Ranking minibinder variants against pea Pi176

The target is disease resistance response protein Pi176 from Pisum sativum.

Target sequence: MGVFNVEDEITSVVAPAILYKALVTDADTLTPKVIDAIKSIEIVEGNGGAGTIKKLTFVEDGETKHVLHKVELVDVANLAYNYSIVGGVGFPDTVEKISFEAKLSAGPNGGSIAKLSVKYYTKGDAAAPTEEQLKSDKAKGDGLFKALERYCLAHPDYN

Starting binder sequence: SEEFNRFYGKNIAKQYFANLKGVIEAGKATEEELRAGFEQFLEEYSEYFSEEFVEELRKMFENSIAYFREVKRRQ

Structure prediction before any mutation:
């Protein structure tokens, strides 16, 4: 089993607590409102904390599809959130698990630094994730981040 | 659209300068850090900013640096 790590960092003018609220605390409600392709995010097991299974329903190529996320960590005090993809479409046969570790902190300009670590756990001696998959996954994550950031900037009363 | 970009660019800039005032008043940042942070801010949000708006932002930033120097002088 191979482990392939991808790291990313994005800054924002939005304060860390507000950005965490949009990206984590309220994400299930906000994400379908700001991403047309995502139709719903539903808890199918658990209460939102570690061990929770969420079903994300989305439309791709005219078809309704879903992925299952397992919440691994919710740490509001340290503004951290970890989860893994555990099922659904878009999960390559060569990959056993994909895990995400996210943390927000104060940025140098009084906004936020958002750090994301993504780990791909490959089956047996399967090859690393393709460059195309990495680019596609990054684009989806960046798009979600920017959409929820825009929500915060457009709704000053969201605090 | 250009209208939406201009709208978000103004909101983004407003939030940036509000944040900057707080950072200056907290007294932990150096001028070098503030300047590097400003250039990073311009790059991060460049899609929302016209060249003319960037020049306005640079003037506003230099005014903030003048305020920074005054705050440091009083300490």
């Amino acid at each position: 089993m191979g482990v392939f790590n991808v790291e990313d960092e994005i800054t924002s003018v939005v304060a860390p607590a507000i950005l965490y609220k949009a990206l984590v605390t309220d994400a299930d409600t906000l994400t379908p409102k700001v991403i047309d392709a995502i139709k719903s995010i539903e808890i199918v097991e658990g209460n939102g904390g570690a061990g929770t299974i969420k079903k994300l329903t989305f439309v791709e190529d005219g078809e309704t599809k879903h992925v299952l996320h397992k919440v691994e960590l919710v740490d509001v005090a340290n503004l951290a959130y970890n989860y893994s993809i555990v099922g659904g479409v878009g999960f390559p046969d060569t990959v056993e698990k994909i895990s995400f570790e996210a943390k927000l902190s104060a940025g140098p300009n009084g906004g936020s630094i958002a750090k994301l670590s993504v780990k791909y756990y490959t089956k047996g001696d399967a090859a690393a994730p393709t460059e195309e998959q990495l680019k596609s996954d990054k684009a989806k994550g960046d798009g979600l981040f920017k959409a929820l950031e825009r929500y915060c900037l457009a709704h000053p009363d969201y605090n | 659209s250009e209208e939406f970009n201009r709208f978000y660019g103004k909101n983004i800039a407003k939030q940036y300068f509000a944040n900057l005032k707080g950072v200056i008043e907290a007294g932990k940042a150096t001028e070098e850090e503030l300047r590097a942070g400003f250039e990073q801010f311009l790059e991060e949000y460049s899609e929302y900013f016209s060249e003319e708006f960037v020049e306005e932002l640079r003037k506003m930033f230099e005014n903030s640096i003048a305020y920074f120097r005054e705050v440091k002088r009083r300490q």

Every structure and change in binding described here is a computational prediction, with nothing measured in the lab.

1. What does F4E/I12T/E44Q do to the starting binder? In its first helix, F4 makes no lasting contact and I12 rests on target L153. In its second, E44 forms a salt bridge with target K146. Result: The variant is predicted to bind far better and becomes the incumbent, the design that further mutations build on. Q44 hydrogen-bonds to target T11, including its backbone, and binder Y48 meets target R150. T12 only grazes the surface and E4 stays free. The new hydrogen bonds may contribute, but no mutation can be credited alone.

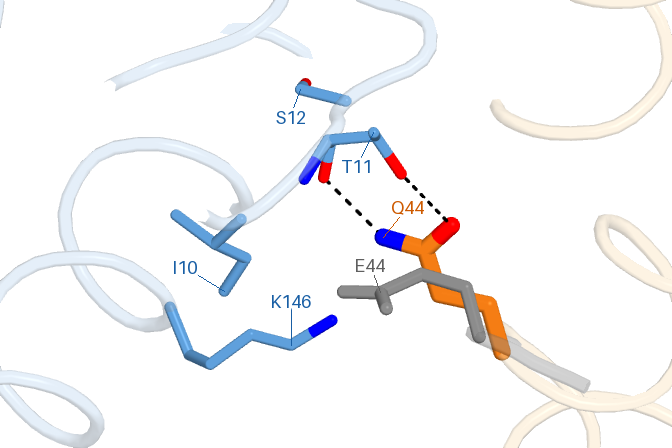
E44Q near target I10, T11, S12 and K146, with the old side chain gray, the new one orange and target residues blue. The close-ups each come from a single predicted structure, whose polar contacts are dashed; the text counts only contacts that most of the models share.

2. How does Y45K fare? This second-helix tyrosine lies against target V13 and E149, hydrogen-bonding to E149 and the V13 backbone. Result: It ranks far lower and is dropped. The binder shifts, and K45 bonds to the backbone of target T11 while sitting near the like-charged target K146. Losing the ring and its hydroxyl is the likely cost, perhaps compounded by repulsion.

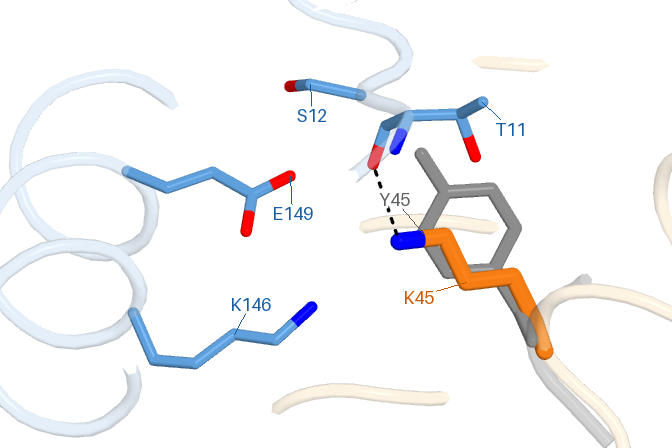
Y45K near target T11, K146 and E149, with the old binder laid onto the new pose.

3. What follows from G37L, where a second-helix glycine just brushes target N109? Result: The mutation is expected to help and joins the incumbent. L37 lies against target P108 and N109, while binder V23 loosens from N109. Leucine probably covers loop surface that glycine, lacking a side chain, cannot reach.

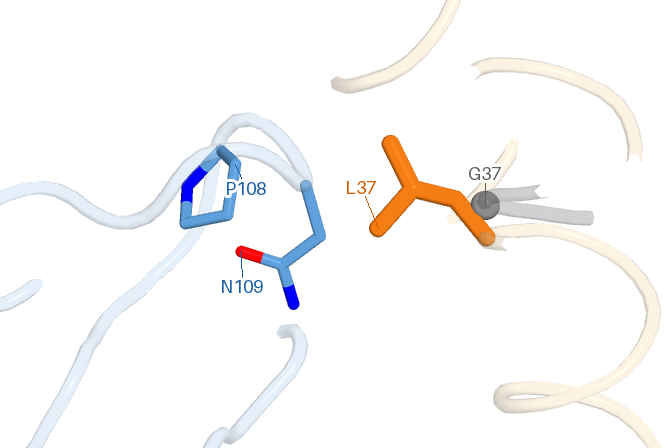
G37L beside target P108 and N109.

4. What about N19S? From the first helix, N19 hydrogen-bonds to the backbone of target V13 and sits against target G110. Result: Predicted binding is far worse, so N19 stays. Serine may be too short to reach that backbone, though the modelled complex is too uncertain to show its contacts.

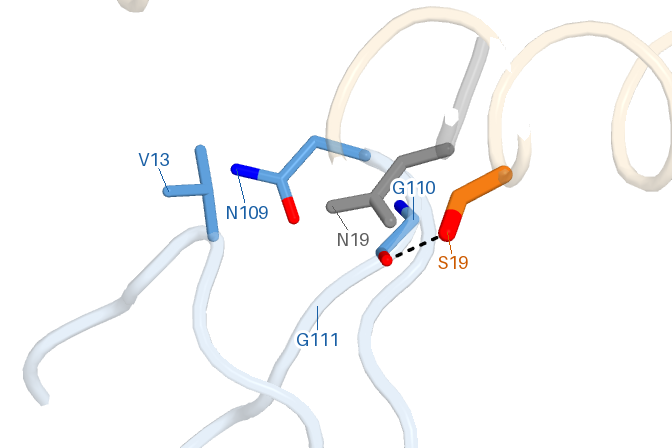
N19S with target V13, N109, G110 and G111.

5. Does Q15L matter, given that this first-helix glutamine already leans on target V13? Result: It is predicted to improve binding slightly and is carried forward. L15 touches both V13 and V14 of the target, and binder Y8 picks up target L153. A nonpolar side chain plausibly suits two valines better than an amide does.

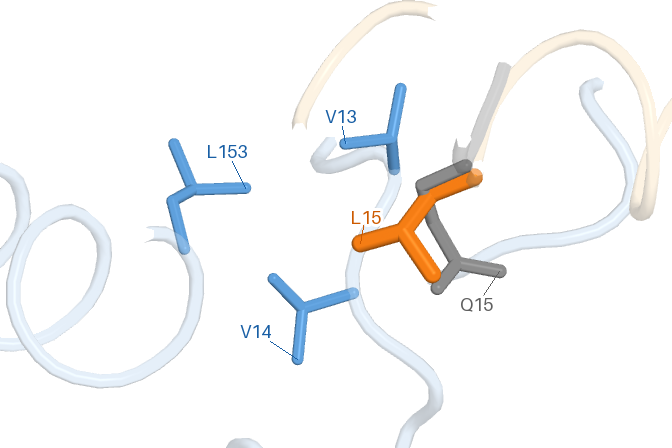
Q15L near target V13, V14 and L153.

6. What happens with F7D/V23T, both in the first helix? F7 rests on target A154, and V23 skims the target's P108 to G110 loop. Result: The pair ranks far below the incumbent and is discarded. D7 has no stable partner, T23 grazes target G110, and binder L37 loses target N109. Lost packing at both ends of the site may be responsible, but the two effects cannot be separated.

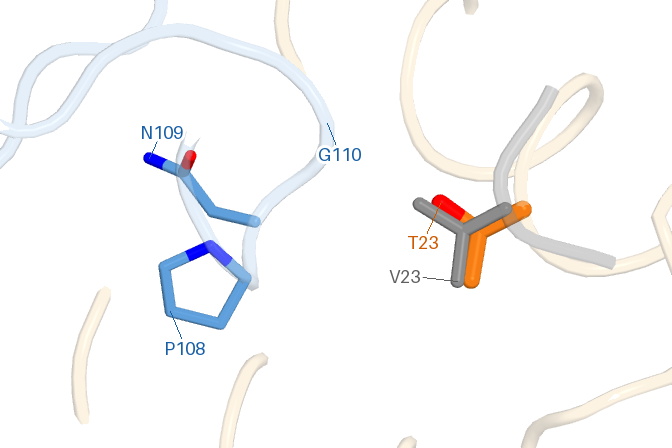
V23T beside target P108, N109 and G110.

7. What does L37G do, removing the side chain that lies on target P108 and N109? Result: It is expected to hurt, and the incumbent keeps leucine. G37 hardly reaches the loop. Binder V23, Q40 and E47 gain contacts with target N109, T11 and R150 respectively, but in this background they apparently fail to replace leucine's packing.

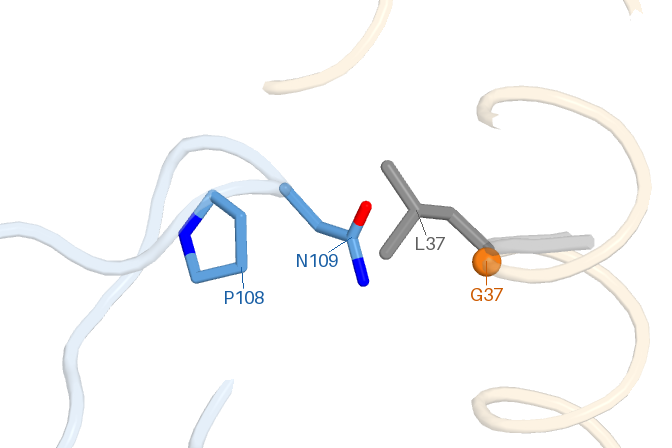
L37G beside target P108 and N109.

8. Where does Y45T rank, with a small hydroxyl-bearing residue replacing the tyrosine that engages target V13 and E149? Result: It ranks far lower, and Y45 remains. T45 makes no lasting contact, and binder Q44 loses its bond to the backbone of target T11. Since neutral threonine and charged lysine both fare badly, tyrosine's combination of reach, packing and hydrogen bonding seems to be what counts.

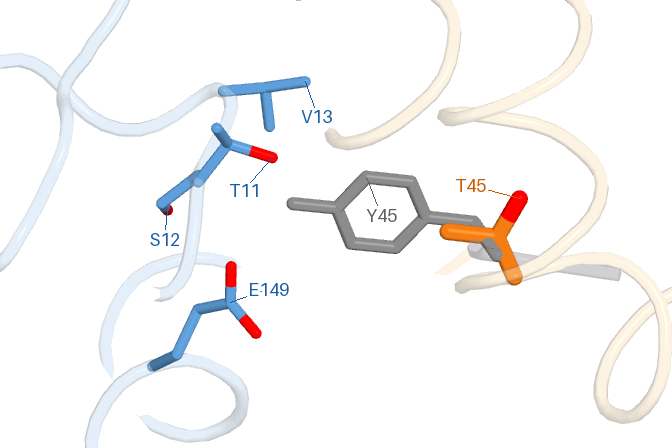
Y45T with target T11, S12, V13 and E149.

9. How does the binder respond to T12M/L15F? T12 lightly touches target V13 and L153, while L15 covers target V13 and V14. Result: The pair is predicted to impair binding and is set aside. Both new side chains reach target L153, and F15 keeps the two valines, but binder Y8 loses its hold on L153. Crowding is possible, though the contacts give no clear explanation.

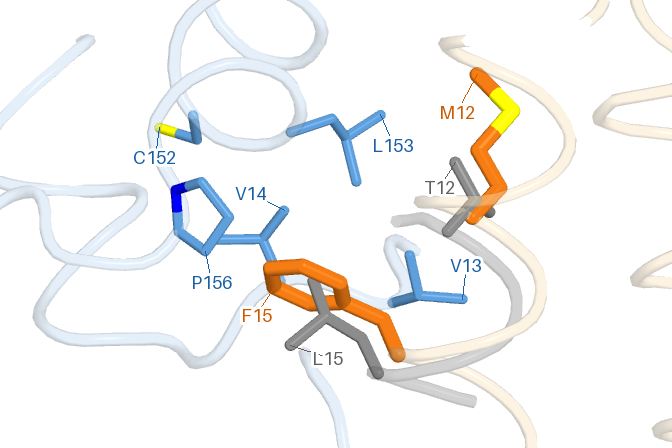
T12M/L15F near target V13, V14 and L153.

10. What comes of F7K, which exchanges the ring on target A154 for a long, charged side chain? Result: Predicted binding is about the same, and the incumbent stands. K7 still lies against A154 and also hydrogen-bonds to its backbone. Lysine's hydrocarbon stem may substitute for the ring, so aromaticity seems unnecessary here.

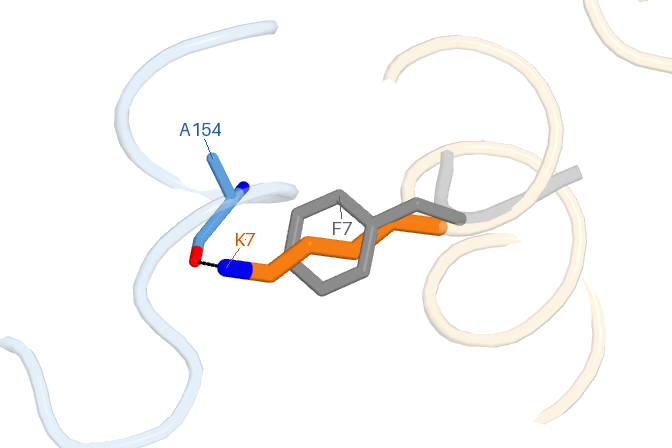
F7K beside target A154.

11. And V23W, where valine makes only glancing contact with target P108, N109 and G110? Result: This variant is predicted to bind far worse and is not kept. W23 lies on P108 and N109 and bonds to the P108 backbone, but binder Y8, L15 and L37 lose target L153, V14 and P108 respectively. The bulky ring probably gains its local contacts at the expense of the wider fit.

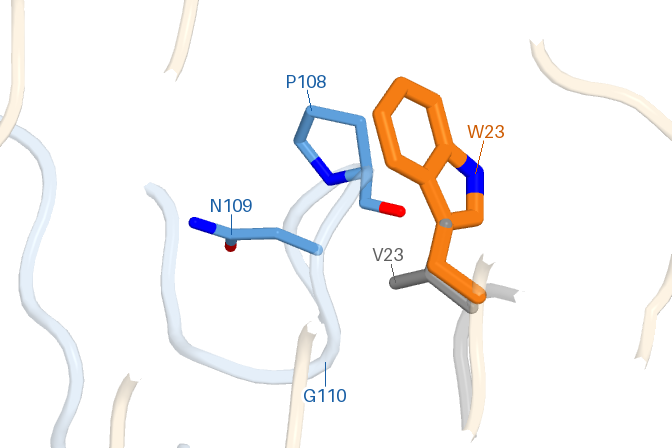
V23W beside target P108, N109 and G110.

12. What is the effect of F7R/L37G, replacing the ring on target A154 and the leucine on target P108 and N109? Result: The pair ranks lower, leaving the incumbent in place. R7 finds no steady partner and G37 only brushes N109. L37G alone gives a similar drop in round 7, so arginine may add little harm.

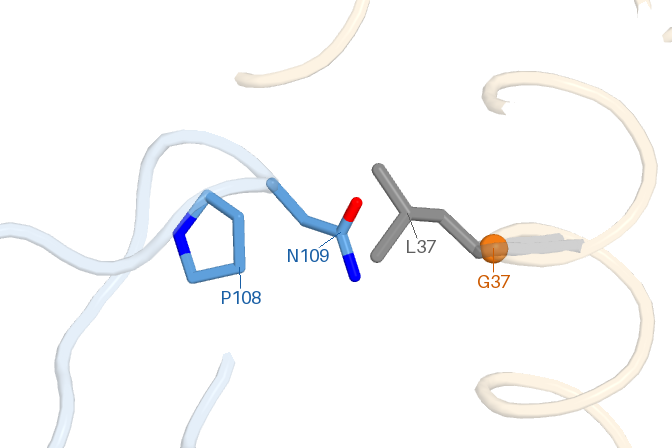
The L37G mutation of this pair, with target P108 and N109.

13. How does N19W compare, putting a large ring where the amide bonds to the backbone of target V13 and touches target G110? Result: It is expected to hurt greatly and is rejected. W19 spreads over target P108 to G110, but the backbone bond is gone and binder L37 loses the loop. Together with N19S, this suggests that the site needs asparagine's size and hydrogen-bonding geometry.

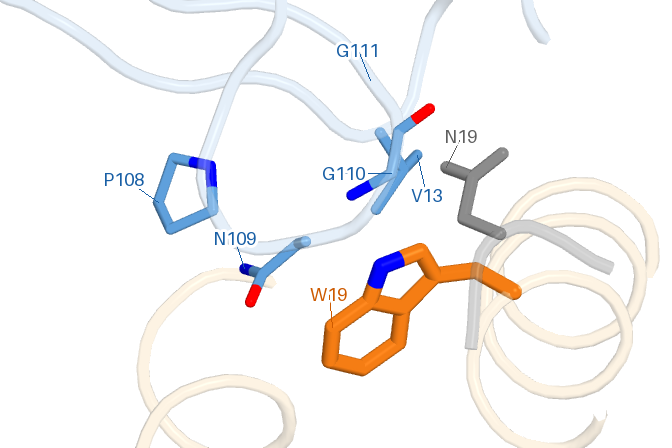
N19W with target V13 and the P108 to G111 stretch.

14. What does Y8I/V23A/R74Q bring? First-helix Y8 lies on target R150, L153 and A154, V23 skims the loop around target N109, and third-helix R74 has no stable contact. Result: The variant ranks about level with the incumbent and is not adopted. I8 keeps tyrosine's partners, A23 meets N109 and Q74 stays free. Binder E4 gains a salt bridge to target R150, while binder L37 loses target P108. The mutations may each be neutral or may offset one another.

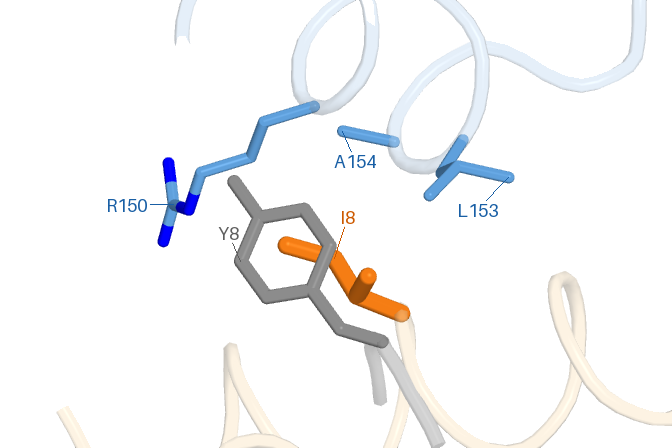
Y8I near target R150, L153 and A154.

15. What happens with F7W/T12V/L37Y? F7 sits on target A154, T12 grazes target V13 and L153, and L37 covers target P108 and N109. Result: The combination is predicted to impair binding severely, so the incumbent holds. W7 spans target R150, L153 and A154, V12 meets target V13, and Y37 keeps only P108. Binder N11 loses its bond to the backbone of target L153, and binder N19 leaves target G110. The larger rings may unseat the first helix, though no single cause is isolated.

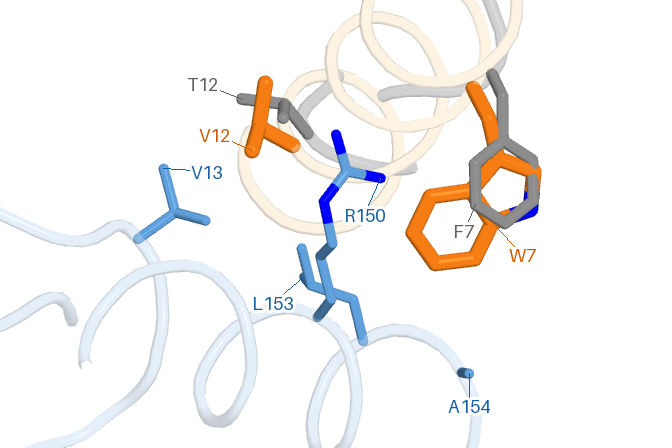
F7W/T12V near target V13, R150, L153 and A154, with the old binder laid onto the new pose.

16. Where does Y8I/L37G land? Y8 contacts target R150, L153 and A154, and L37 contacts target P108 and N109. Result: It is predicted to bind slightly better and becomes the incumbent. I8 retains tyrosine's partners, while G37 has none. Binder E4 forms a salt bridge with target R150, and binder F7 and N11 reach target P156. Because L37G alone ranks lower, Y8I appears to more than compensate, perhaps by letting the first helix settle differently. Round 14 shows no net gain with I8, so its benefit may depend on the accompanying residues.

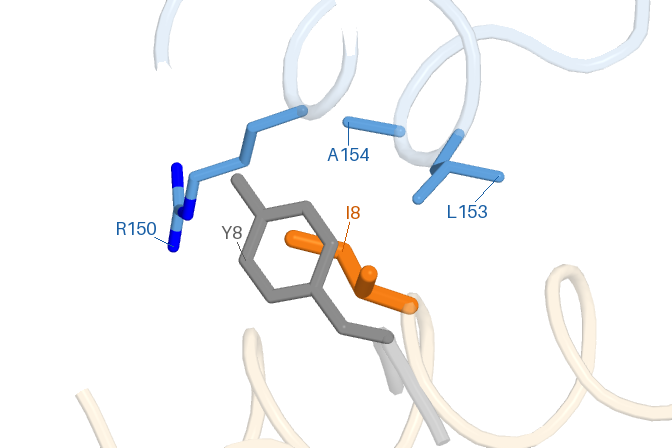
The Y8I mutation of this pair, with target R150, L153 and A154.

The best design overall is that of round 16. It carries F4E/Y8I/I12T/Q15L/E44Q, with position 37 back at glycine. Its interface is confidently modelled, and it is predicted to bind far better than the start.

Final binder sequence: SEEENRFIGKNTAKLYFANLKGVIEAGKATEEELRAGFEQFLEQYSEYFSEEFVEELRKMFENSIAYFREVKRRQ

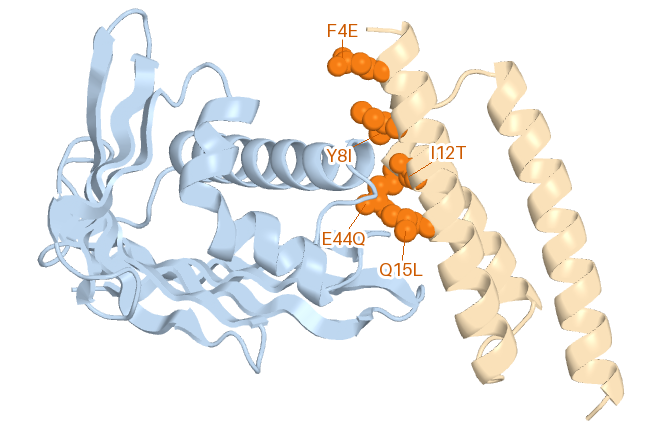
The final complex, with the target pale blue, the binder pale orange and side chains that differ from the start as orange spheres.

What, then, does Pi176 want from a binder? The predictions most clearly favor binder N19 and Y45, both hydrogen-bonded to the backbone of target V13, with Y45 also engaging target E149. Around them they favor nonpolar packing: binder L15 on target V13 and V14, and binder I8 on target R150, L153 and A154. Binder Y16 and F41 also cover V13, although neither is varied. Binder position 7 accepts phenylalanine or lysine, both of which reach target A154.

The favored design also pairs binder Q44 with target T11, and binder E4 and E47 with target R150 and K146, though the separate worth of these polar contacts is untested. Leucine at binder position 37 is predicted to help alongside Y8, yet the best design does without it. The predictions argue against replacing N19 or Y45, against tryptophan at 23, and against the combinations F7D/V23T, T12M/L15F and F7W/T12V/L37Y. Here, bulky side chains that add local contacts often cost the binder others elsewhere.